# An antibody Fv against an integron gene cassette protein

The target was a bacterial integron gene cassette protein, possibly a single domain of it. Its site centred on a stretch running from a helix through a loop into a strand, with neighbouring strands and loops adding hydrophobic and polar side chains.

Target sequence: MSEYKFTQYFENDVLLKRPYLKKEWCIRVIQNPLKCEPQENNRFRFWGIIPEFDNKILRVITLENKTTIHNAFPDRRFKL

Starting Fv: VH: EVQLVESGGGLVQPGGSLRLSCAASGFTLSKYFIHWVRQAPGKGLEWVARINTGFGLTNYADSVKGRFTISADTSKNTAYLQMNSLRAEDTAVYYCARAIGGSLPNILAYWGQGTLVTVSS VL: DIQMTQSPSSLSASVGDRVTITCRASQDVLELLAWYQQKPGKAPKLLIYSADTLESGVPSRFSGSGSGTDFTLTISSLQPEDFATYYCQQAVFPPATFGQGTKVEIK

Folding the sequences together gives this model.
């Protein structure tokens, strides 16, 4: 099982902008995504539903190792 | 042509072990989620486990967690289900299945014909 | 876990009939709902995914609708090869779960 880490951008920027986010939500989404795919700059994105956050879809972006979380936000425009 | 062929089923006593194989052809196994789904005689479908080696992800149903291990050998393009501590309720036809695409993990477009596991004294 | 409840559990119908099968999720599953067909002794076959998108090669008499918690599979004019068991499956929450099945039999 890989150890999960968070970038300084996540700690110092993302969490400040979005104080409602929980690190545990990000890990849960990565471990059990409803959708996942590569994106630009050797990053990866994952989507998952967060029941305790009004069933919102969270998009989580990781670095290339898929275990270092860089960004996360509710994806209001999510479509399959 | 995408194909999945399961093997390794058979009769085993409770507490025993079996390893199932799912030989894939027509696609690169590491690009897709591969699932095991089982069906007890006369019953419905029950999801068991999934793996994607490209994403480094494995997941298990609670009913098998700690007893079953899903794995893959990309050089053989084959997925495996190691089943330990087998119980009578594990008796089922075991299907392997591939997700429809690399980005939609849980929609199962391609299925093998299944292999029967019977757990009986 | 998410419960997926199909109705009816079984039905009898004649060739040419319009058949409707429903699937209800215990929680909102968005549009991530798939339908499978299974004939005796065979593996399931994907019919519809994302609630309403037909898989390649599936006849146009099959259609799906719904979102959230309530979903419907419709066969507009039942054919002899459609007598089978049908399963819905949600693809949002782990574990991905199937309905209990609906058996469609010859009347």
């Amino acid at each position: 099982m890989s150890e999960y880490k968070f970038t300084q951008y996540f700690e110092n920027d993302v969490l400040l902008k979005r104080p409602y986010l929980k690190k545990e939500w990000c890990i849960r989404v990565i471990q059990n995504p409803l959708k996942c795919e590569p994106q630009e700059n050797n990053r990866f994105r994952f989507w998952g539903i967060i029941p305790e956050f009004d069933n919102k879809i969270l998009r989580v972006i990781t670095l290339e190792n898929k275990t270092t979380i860089h960004n996360a936000f509710p994806d209001r425009r999510f479509k399959l | 042509e995408v194909q999945l062929v399961e093997s390794g089923g058979g009769l085993v006593q409770p507490g025993g072990s079996l390893r199932l194989s799912c030989a894939a052809s027509g696609f690169t196994l590491s690009k897709y989620f591969i699932h095991w789904v089982r069906q007890a005689p006369g019953k419905g479908l029950e999801w068991v486990a999934r793996i994607n080696t490209g994403f480094g992800l494995t997941n298990y149903a609670d009913s098998v967690k700690g007893r079953f291990t899903i794995s893959a050998d990309t050089s053989k393009n084959t997925a495996y289900l190691q089943m330990n501590s087998l119980r009578a309720e594990d008796t089922a036809v075991y299907y392997c299945a591939r997700a429809i695409g690399g980005s939609l993990p849980n929609i199962l477009a391609y299925w093998g014909q299944g292999t029967l596991v019977t757990v009986s004294s | 876990d998410i419960q997926m409840t199909q109705s009816p559990s079984s039905l009898s119908a004649s060739v040419g009939d319009r058949v409707t099968i429903t699937c209800r999720a215990s929680q909102d599953v968005l549009e991530l709902l798939a339908w499978y067909q299974q004939k005796p002794g065979k593996a399931p076959k994907l019919l519809i995914y994302s609630a309403d998108t037909l898989e390649s090669g599936v006849p146009s008499r099959f259609s799906g609708s719904g979102s959230g918690t309530d979903f419907t599979l419709t066969i507009s004019s039942l054919q002899p090869e459609d007598f089978a068991t049908y399963y819905c499956q949600q693809a949002v929450f782990p574990p991905a779960t199937f309905g209990q099945g609906t058996k469609v039999e010859i009347k």

All structures and outcomes here were computed rather than measured, with binding predicted from a model's assessment of the interface. Binder residues are marked HC (heavy chain) or LC (light chain) and numbered sequentially along each chain. Unmarked residues belong to the target.

## Contacts across both chains

The first variant combined HC F33Y and LC E31D. HC Phe33 had rested against Cys36, while LC Glu31 had no consistent target contact. The pair probably left the binder holding the target less tightly. The model could not place the variant reliably, so neither the added hydroxyl nor the shorter acid could be singled out.

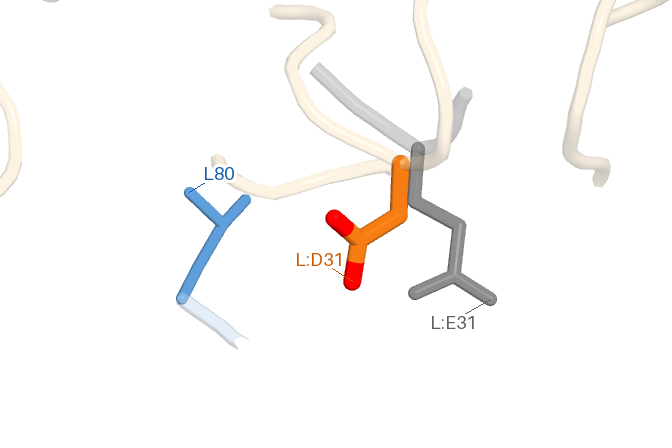
LC E31D near target Leu80, overlaid on the earlier pose, with the old side chain gray, the new one orange and the target blue. These views use one predicted model apiece and draw its polar contacts as dashes; only those that persist from model to model count as bonds in the text.

HC L57Y and LC L32P replaced two leucines, the first lying against Gln31 and Pro33, the second against Leu34 and Leu80. Following these substitutions, the target was predicted to be bound far worse than by the running best, still the starting design. No dependable complex emerged. Tyrosine may have been too bulky, or proline may have distorted LC CDR1.

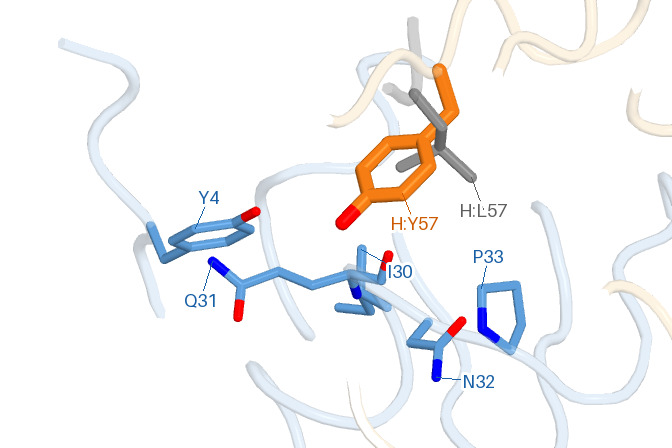
HC L57Y with target Tyr4 and Ile30 to Pro33.

The next variant carried HC F33L, F55M and S103N with LC S50G. HC Phe33 had contacted Cys36, and HC Phe55 had nestled among Cys36, Phe44, Phe46 and Lys66. HC Ser103 had touched Lys35 and hydrogen-bonded to Cys36, backbone to backbone, while LC Ser50 grazed Leu80. With these changes, the complex was expected to form less readily. Its geometry was uncertain, though removing two rings near Cys36 was a plausible cost.

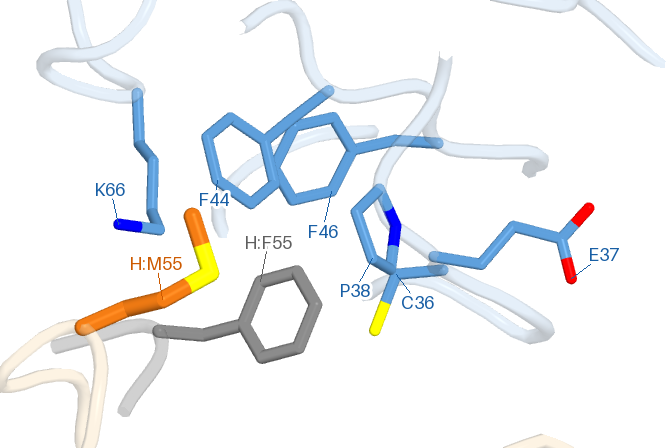
HC F55M overlaid on the earlier pose, with target Cys36 to Pro38, Phe44, Phe46 and Lys66.

## HC CDR2 and LC CDR3

HC L57D and N59Y altered the leucine beside Gln31 and Pro33 and an asparagine that hydrogen-bonded to Asn32 and the Gln31 backbone. Once they were introduced, the predicted interaction weakened. The binding mode was unresolved. A charge would be a poor partner for Pro33, and tyrosine could hardly reproduce the short amide's bonds.

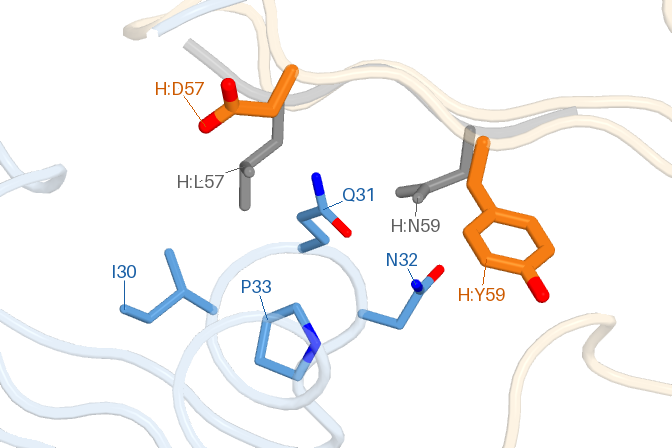
HC L57D and N59Y overlaid on the earlier pose, with target Ile30 to Pro33.

LC V92F and F93L moved the aromatic ring one place along the loop. Both original residues had met Ile49, and LC Phe93 also reached Pro51. The exchange probably loosened binding, and it yielded no trustworthy structure. Crowding at LC position 92 was one possible cause.

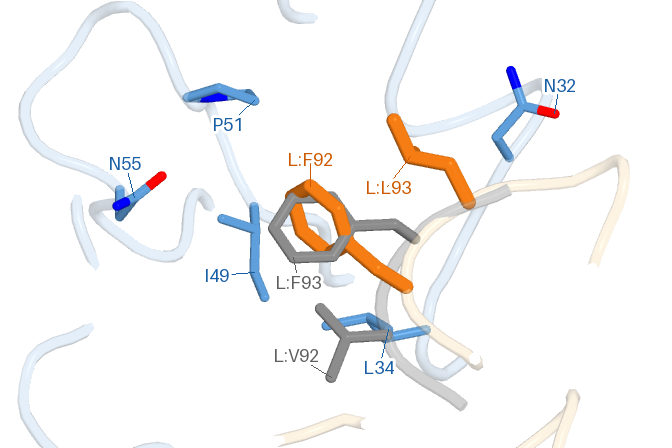
LC V92F and F93L with target Asn32, Leu34, Ile49, Pro51 and Asn55.

HC N59L changed only the asparagine bonded to Gln31 and Asn32. The model then had the target bound worse than by the running best, with no settled orientation. Leucine is similar in size but has no polar side-chain atoms, which suggested that the hydrogen bonds mattered.

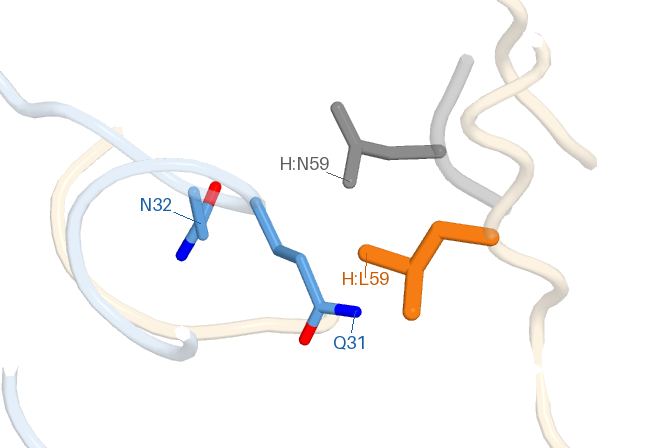
HC N59L with target Gln31 and Asn32.

## Around Leu34 and Cys36

HC N106F came with LC L32I, S50T and V92S. HC Asn106 had brushed Pro33 and LC Ser50 had brushed Leu80, while LC Leu32 lay against Leu34 and Leu80, and LC Val92 against Ile49. This complex was predicted to form less readily. Without a reliable model of it, the contacts offered no explanation.

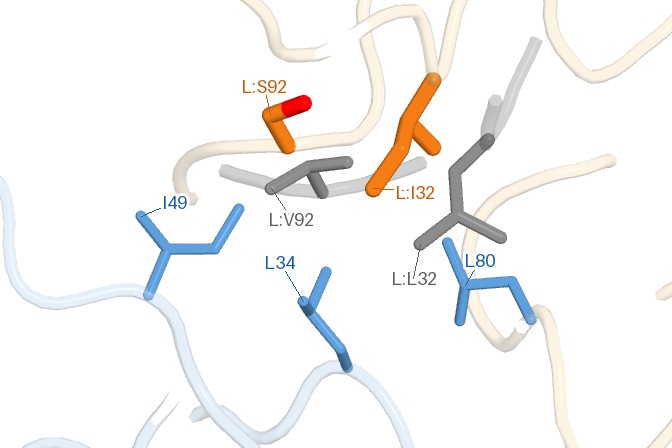
LC L32I and V92S with target Leu34, Ile49 and Leu80.

HC F55S and LC L32G removed the ring beside Phe44 and Phe46 and the leucine covering Leu34 and Leu80. Once both were gone, the computed interaction weakened. The variant's placement was doubtful, but such small residues would presumably leave both hydrophobic patches uncovered.

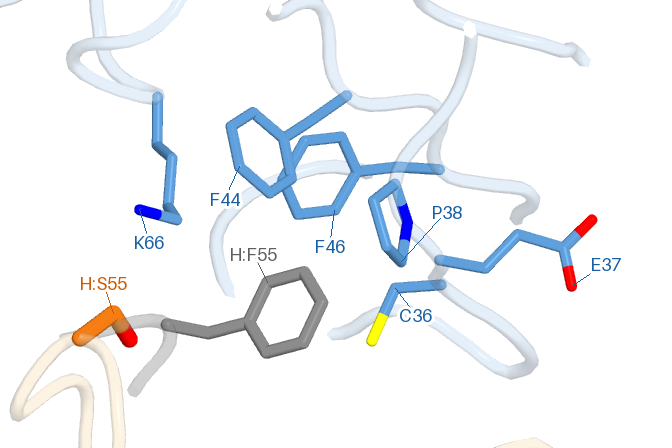
HC F55S overlaid on the earlier pose, with target Cys36 to Pro38, Phe44, Phe46 and Lys66.

HC F55N changed only the phenylalanine that met Cys36, Phe44, Phe46 and Lys66. It probably left the binder holding the target far less tightly. No credible arrangement was found. The likely reason was that a small polar amide could not stand in for a ring against this largely nonpolar patch.

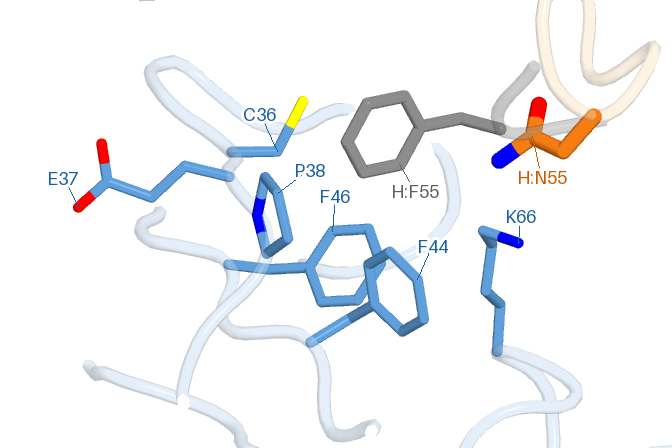
HC F55N overlaid on the earlier pose, with target Cys36 to Pro38, Phe44, Phe46 and Lys66.

HC S103G and LC L30Y replaced the serine that met Lys35 and the Cys36 backbone, and the leucine touching Ile57. Following the pair, predicted binding fell below that of the running best, and the position on the target was unclear. Glycine can still make a backbone bond, but it may have made HC CDR3 too flexible, or the tyrosine may have fitted poorly.

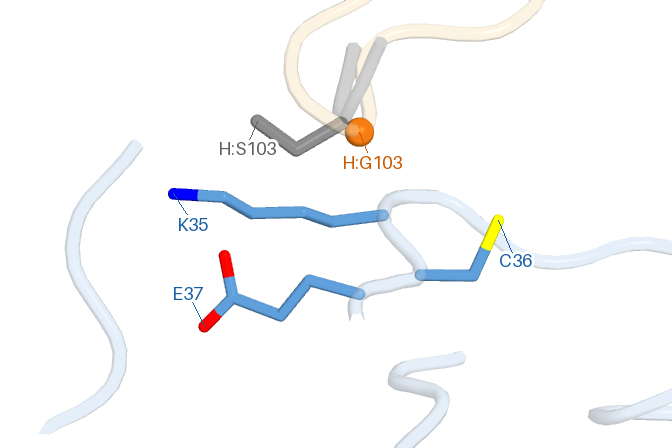
HC S103G with target Lys35, Cys36 and Glu37.

## The light chain near Ile49

LC D28N and V92A changed an aspartate that skimmed Ile49 and Asn55 and the valine resting on Ile49. With both in place, the complex was expected to form more readily, and this variant became the running best. LC Asn28 only grazed Asn55, LC Ala92 lightly touched Leu34 and Ile49, and LC Leu30 gained contact with Ile49. The smaller alanine may have let LC CDR1 settle closer, although the lost charge could also have contributed.

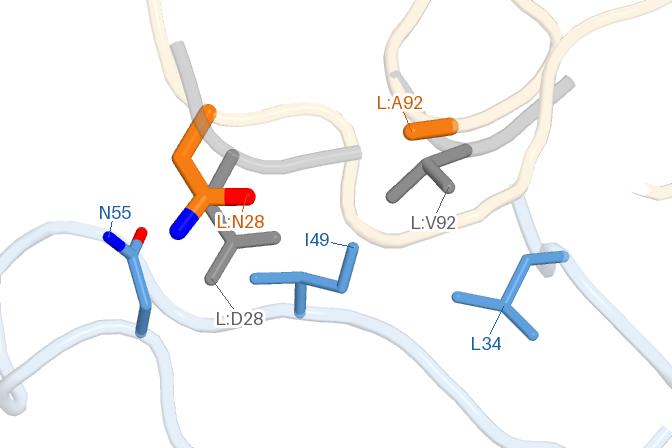
LC V92A and D28N with target Leu34, Ile49 and Asn55.

LC A91I enlarged an alanine that had only just reached Leu34. Once it was introduced, the predicted interaction strengthened greatly, and the substitution was carried forward. The isoleucine made only glancing contact with Leu34 and Leu80. LC Leu32 gained Ile49, while LC Leu30 lost Ile57 and HC Ser103 lost Lys35. These shifts hardly explained so large a gain, so the added bulk may have worked by bracing nearby loops.

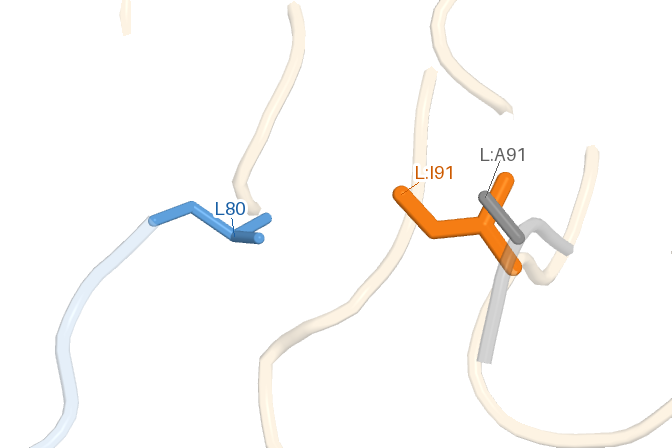
LC A91I with target Leu80.

## HC CDR2 and CDR3 with the light-chain loops

HC F55L, N59T and L104Q were combined with LC F93Y. HC Phe55 had occupied the patch at Phe44 and Phe46, and HC Asn59 had bonded to Gln31 and Asn32. HC Leu104 had lain against Lys35 and Leu80, and LC Phe93 against Ile49 and Pro51. The set probably made binding far weaker.

HC Leu55 kept Cys36 and Lys66 but missed both target phenylalanines, HC Thr59 made no hydrogen bonds, and HC Gln104 touched the target only faintly. LC Leu32 also lost Ile49. LC Tyr93 kept its predecessor's contacts and added a hydrogen bond to Asn55, apparently too little to offset the losses.

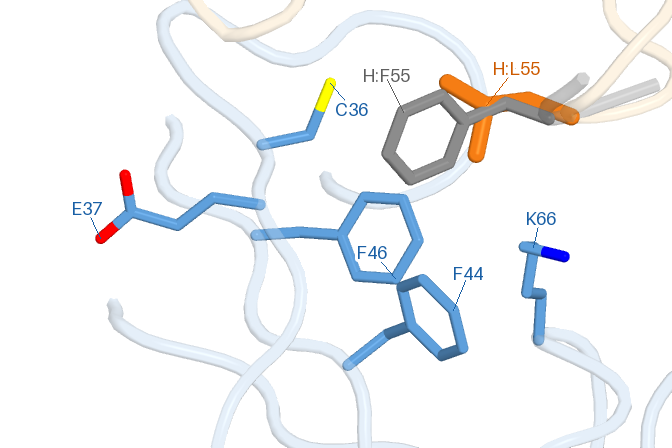
HC F55L with target Cys36, Glu37, Phe44, Phe46 and Lys66.

HC P105S was joined by LC L30R, F93L and A96L. HC Pro105 had sat against Pro33 and Leu34, LC Leu30 against Ile49, and LC Phe93 against Ile49 and Pro51. LC Ala96 had no lasting contact. Following these substitutions, the target was predicted to be bound better than by the running best, and the whole set was kept.

HC Ser105, which has the backbone NH and hydroxyl that proline lacks, hydrogen-bonded to the main chain of Pro33 and Leu34. LC Arg30 lay along Ile49, Asn55 and Ile57 and bonded to the Asn55 backbone. LC Leu93 retained Ile49 and Pro51, and LC Leu96 stayed clear of the target.

Elsewhere, HC Ser103 regained Lys35 and bonded to Glu37, HC Arg50 switched its hydrogen bond from Asn32 to the Pro33 backbone, and LC Leu32 lost Ile49. The new backbone bonds plausibly helped, but no substitution could be credited alone.

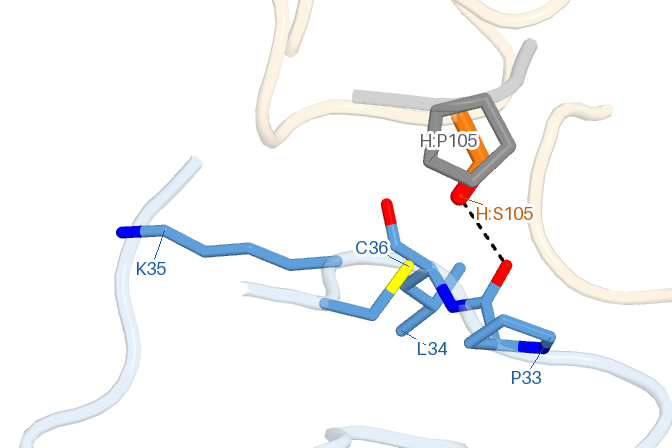
HC P105S with target Pro33 to Cys36.

HC L57A shortened the leucine lying against Gln31 and Pro33. The resulting complex was expected to form less readily. Alanine scarcely reached Gln31 and lost Pro33, and HC Ser103 let go of Glu37. Leucine's length seemed necessary to cover this end of the helix.

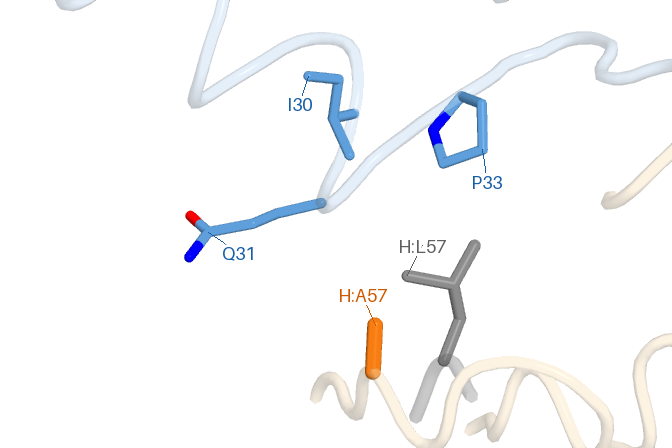
HC L57A with target Ile30, Gln31 and Pro33.

HC G101S changed a glycine with no regular target contact, while LC N28D restored the original aspartate in place of an asparagine that now rested on Asn55. Once they were introduced, the predicted interaction persisted about unaltered, and the running best stood. HC Ser101 stayed off the target. LC Asp28 hydrogen-bonded to Asn55, but the bonds from HC Arg50 to Pro33 and HC Ser103 to Glu37 disappeared, perhaps cancelling the gain.

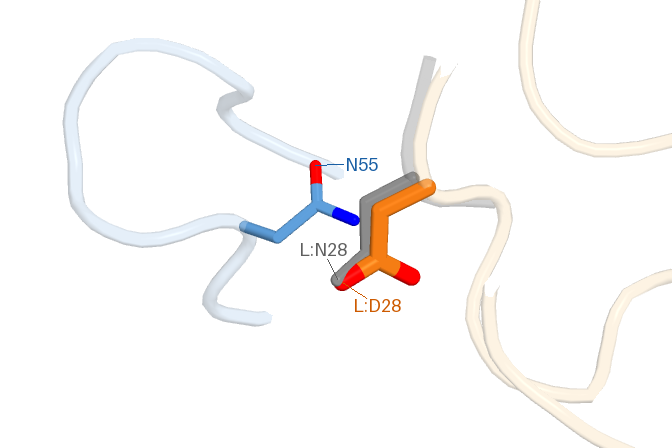
LC N28D with target Asn55.

## The interface as a whole

The best design carried HC P105S with LC D28N, L30R, A91I, V92A, F93L and A96L. It was predicted to bind far better than the start, with a confidently modelled interface.

Final Fv: VH: EVQLVESGGGLVQPGGSLRLSCAASGFTLSKYFIHWVRQAPGKGLEWVARINTGFGLTNYADSVKGRFTISADTSKNTAYLQMNSLRAEDTAVYYCARAIGGSLSNILAYWGQGTLVTVSS VL: DIQMTQSPSSLSASVGDRVTITCRASQNVRELLAWYQQKPGKAPKLLIYSADTLESGVPSRFSGSGSGTDFTLTISSLQPEDFATYYCQQIALPPLTFGQGTKVEIK

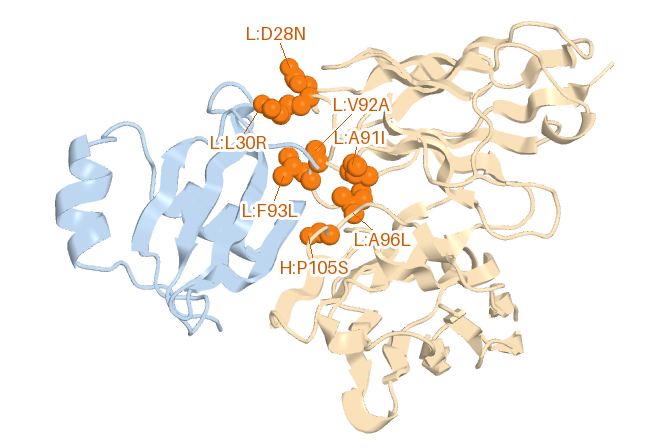
The final complex, with the target pale blue, the binder pale orange and side chains that differ from the start as orange spheres.

On the heavy chain, the predictions favored phenylalanine at HC 55 against Cys36, Phe44 and Phe46, leucine at HC 57 over Gln31 and Pro33, and asparagine at HC 59 bonded to Gln31 and Asn32. The best design also had serines at HC 103 and 105 bonding to the target's backbone around Leu34 and Cys36, with HC Phe33 and Leu104 adding nonpolar contact.

On the light chain, isoleucine at LC 91, near Leu34 and Leu80, was the clearest single gain. Less certain, because they were changed only alongside other positions, were a small residue at LC 92, leucine at LC 32, a hydrophobic residue at LC 93 and a long arginine at LC 30 reaching Asn55.

The predictions argued against a small polar residue at HC 55, a shortened side chain at HC 57 and the loss of hydrogen bonding at HC 59. Extra hydrogen bonds to Asn55 brought no net predicted gain when heavy-chain contacts were lost alongside them.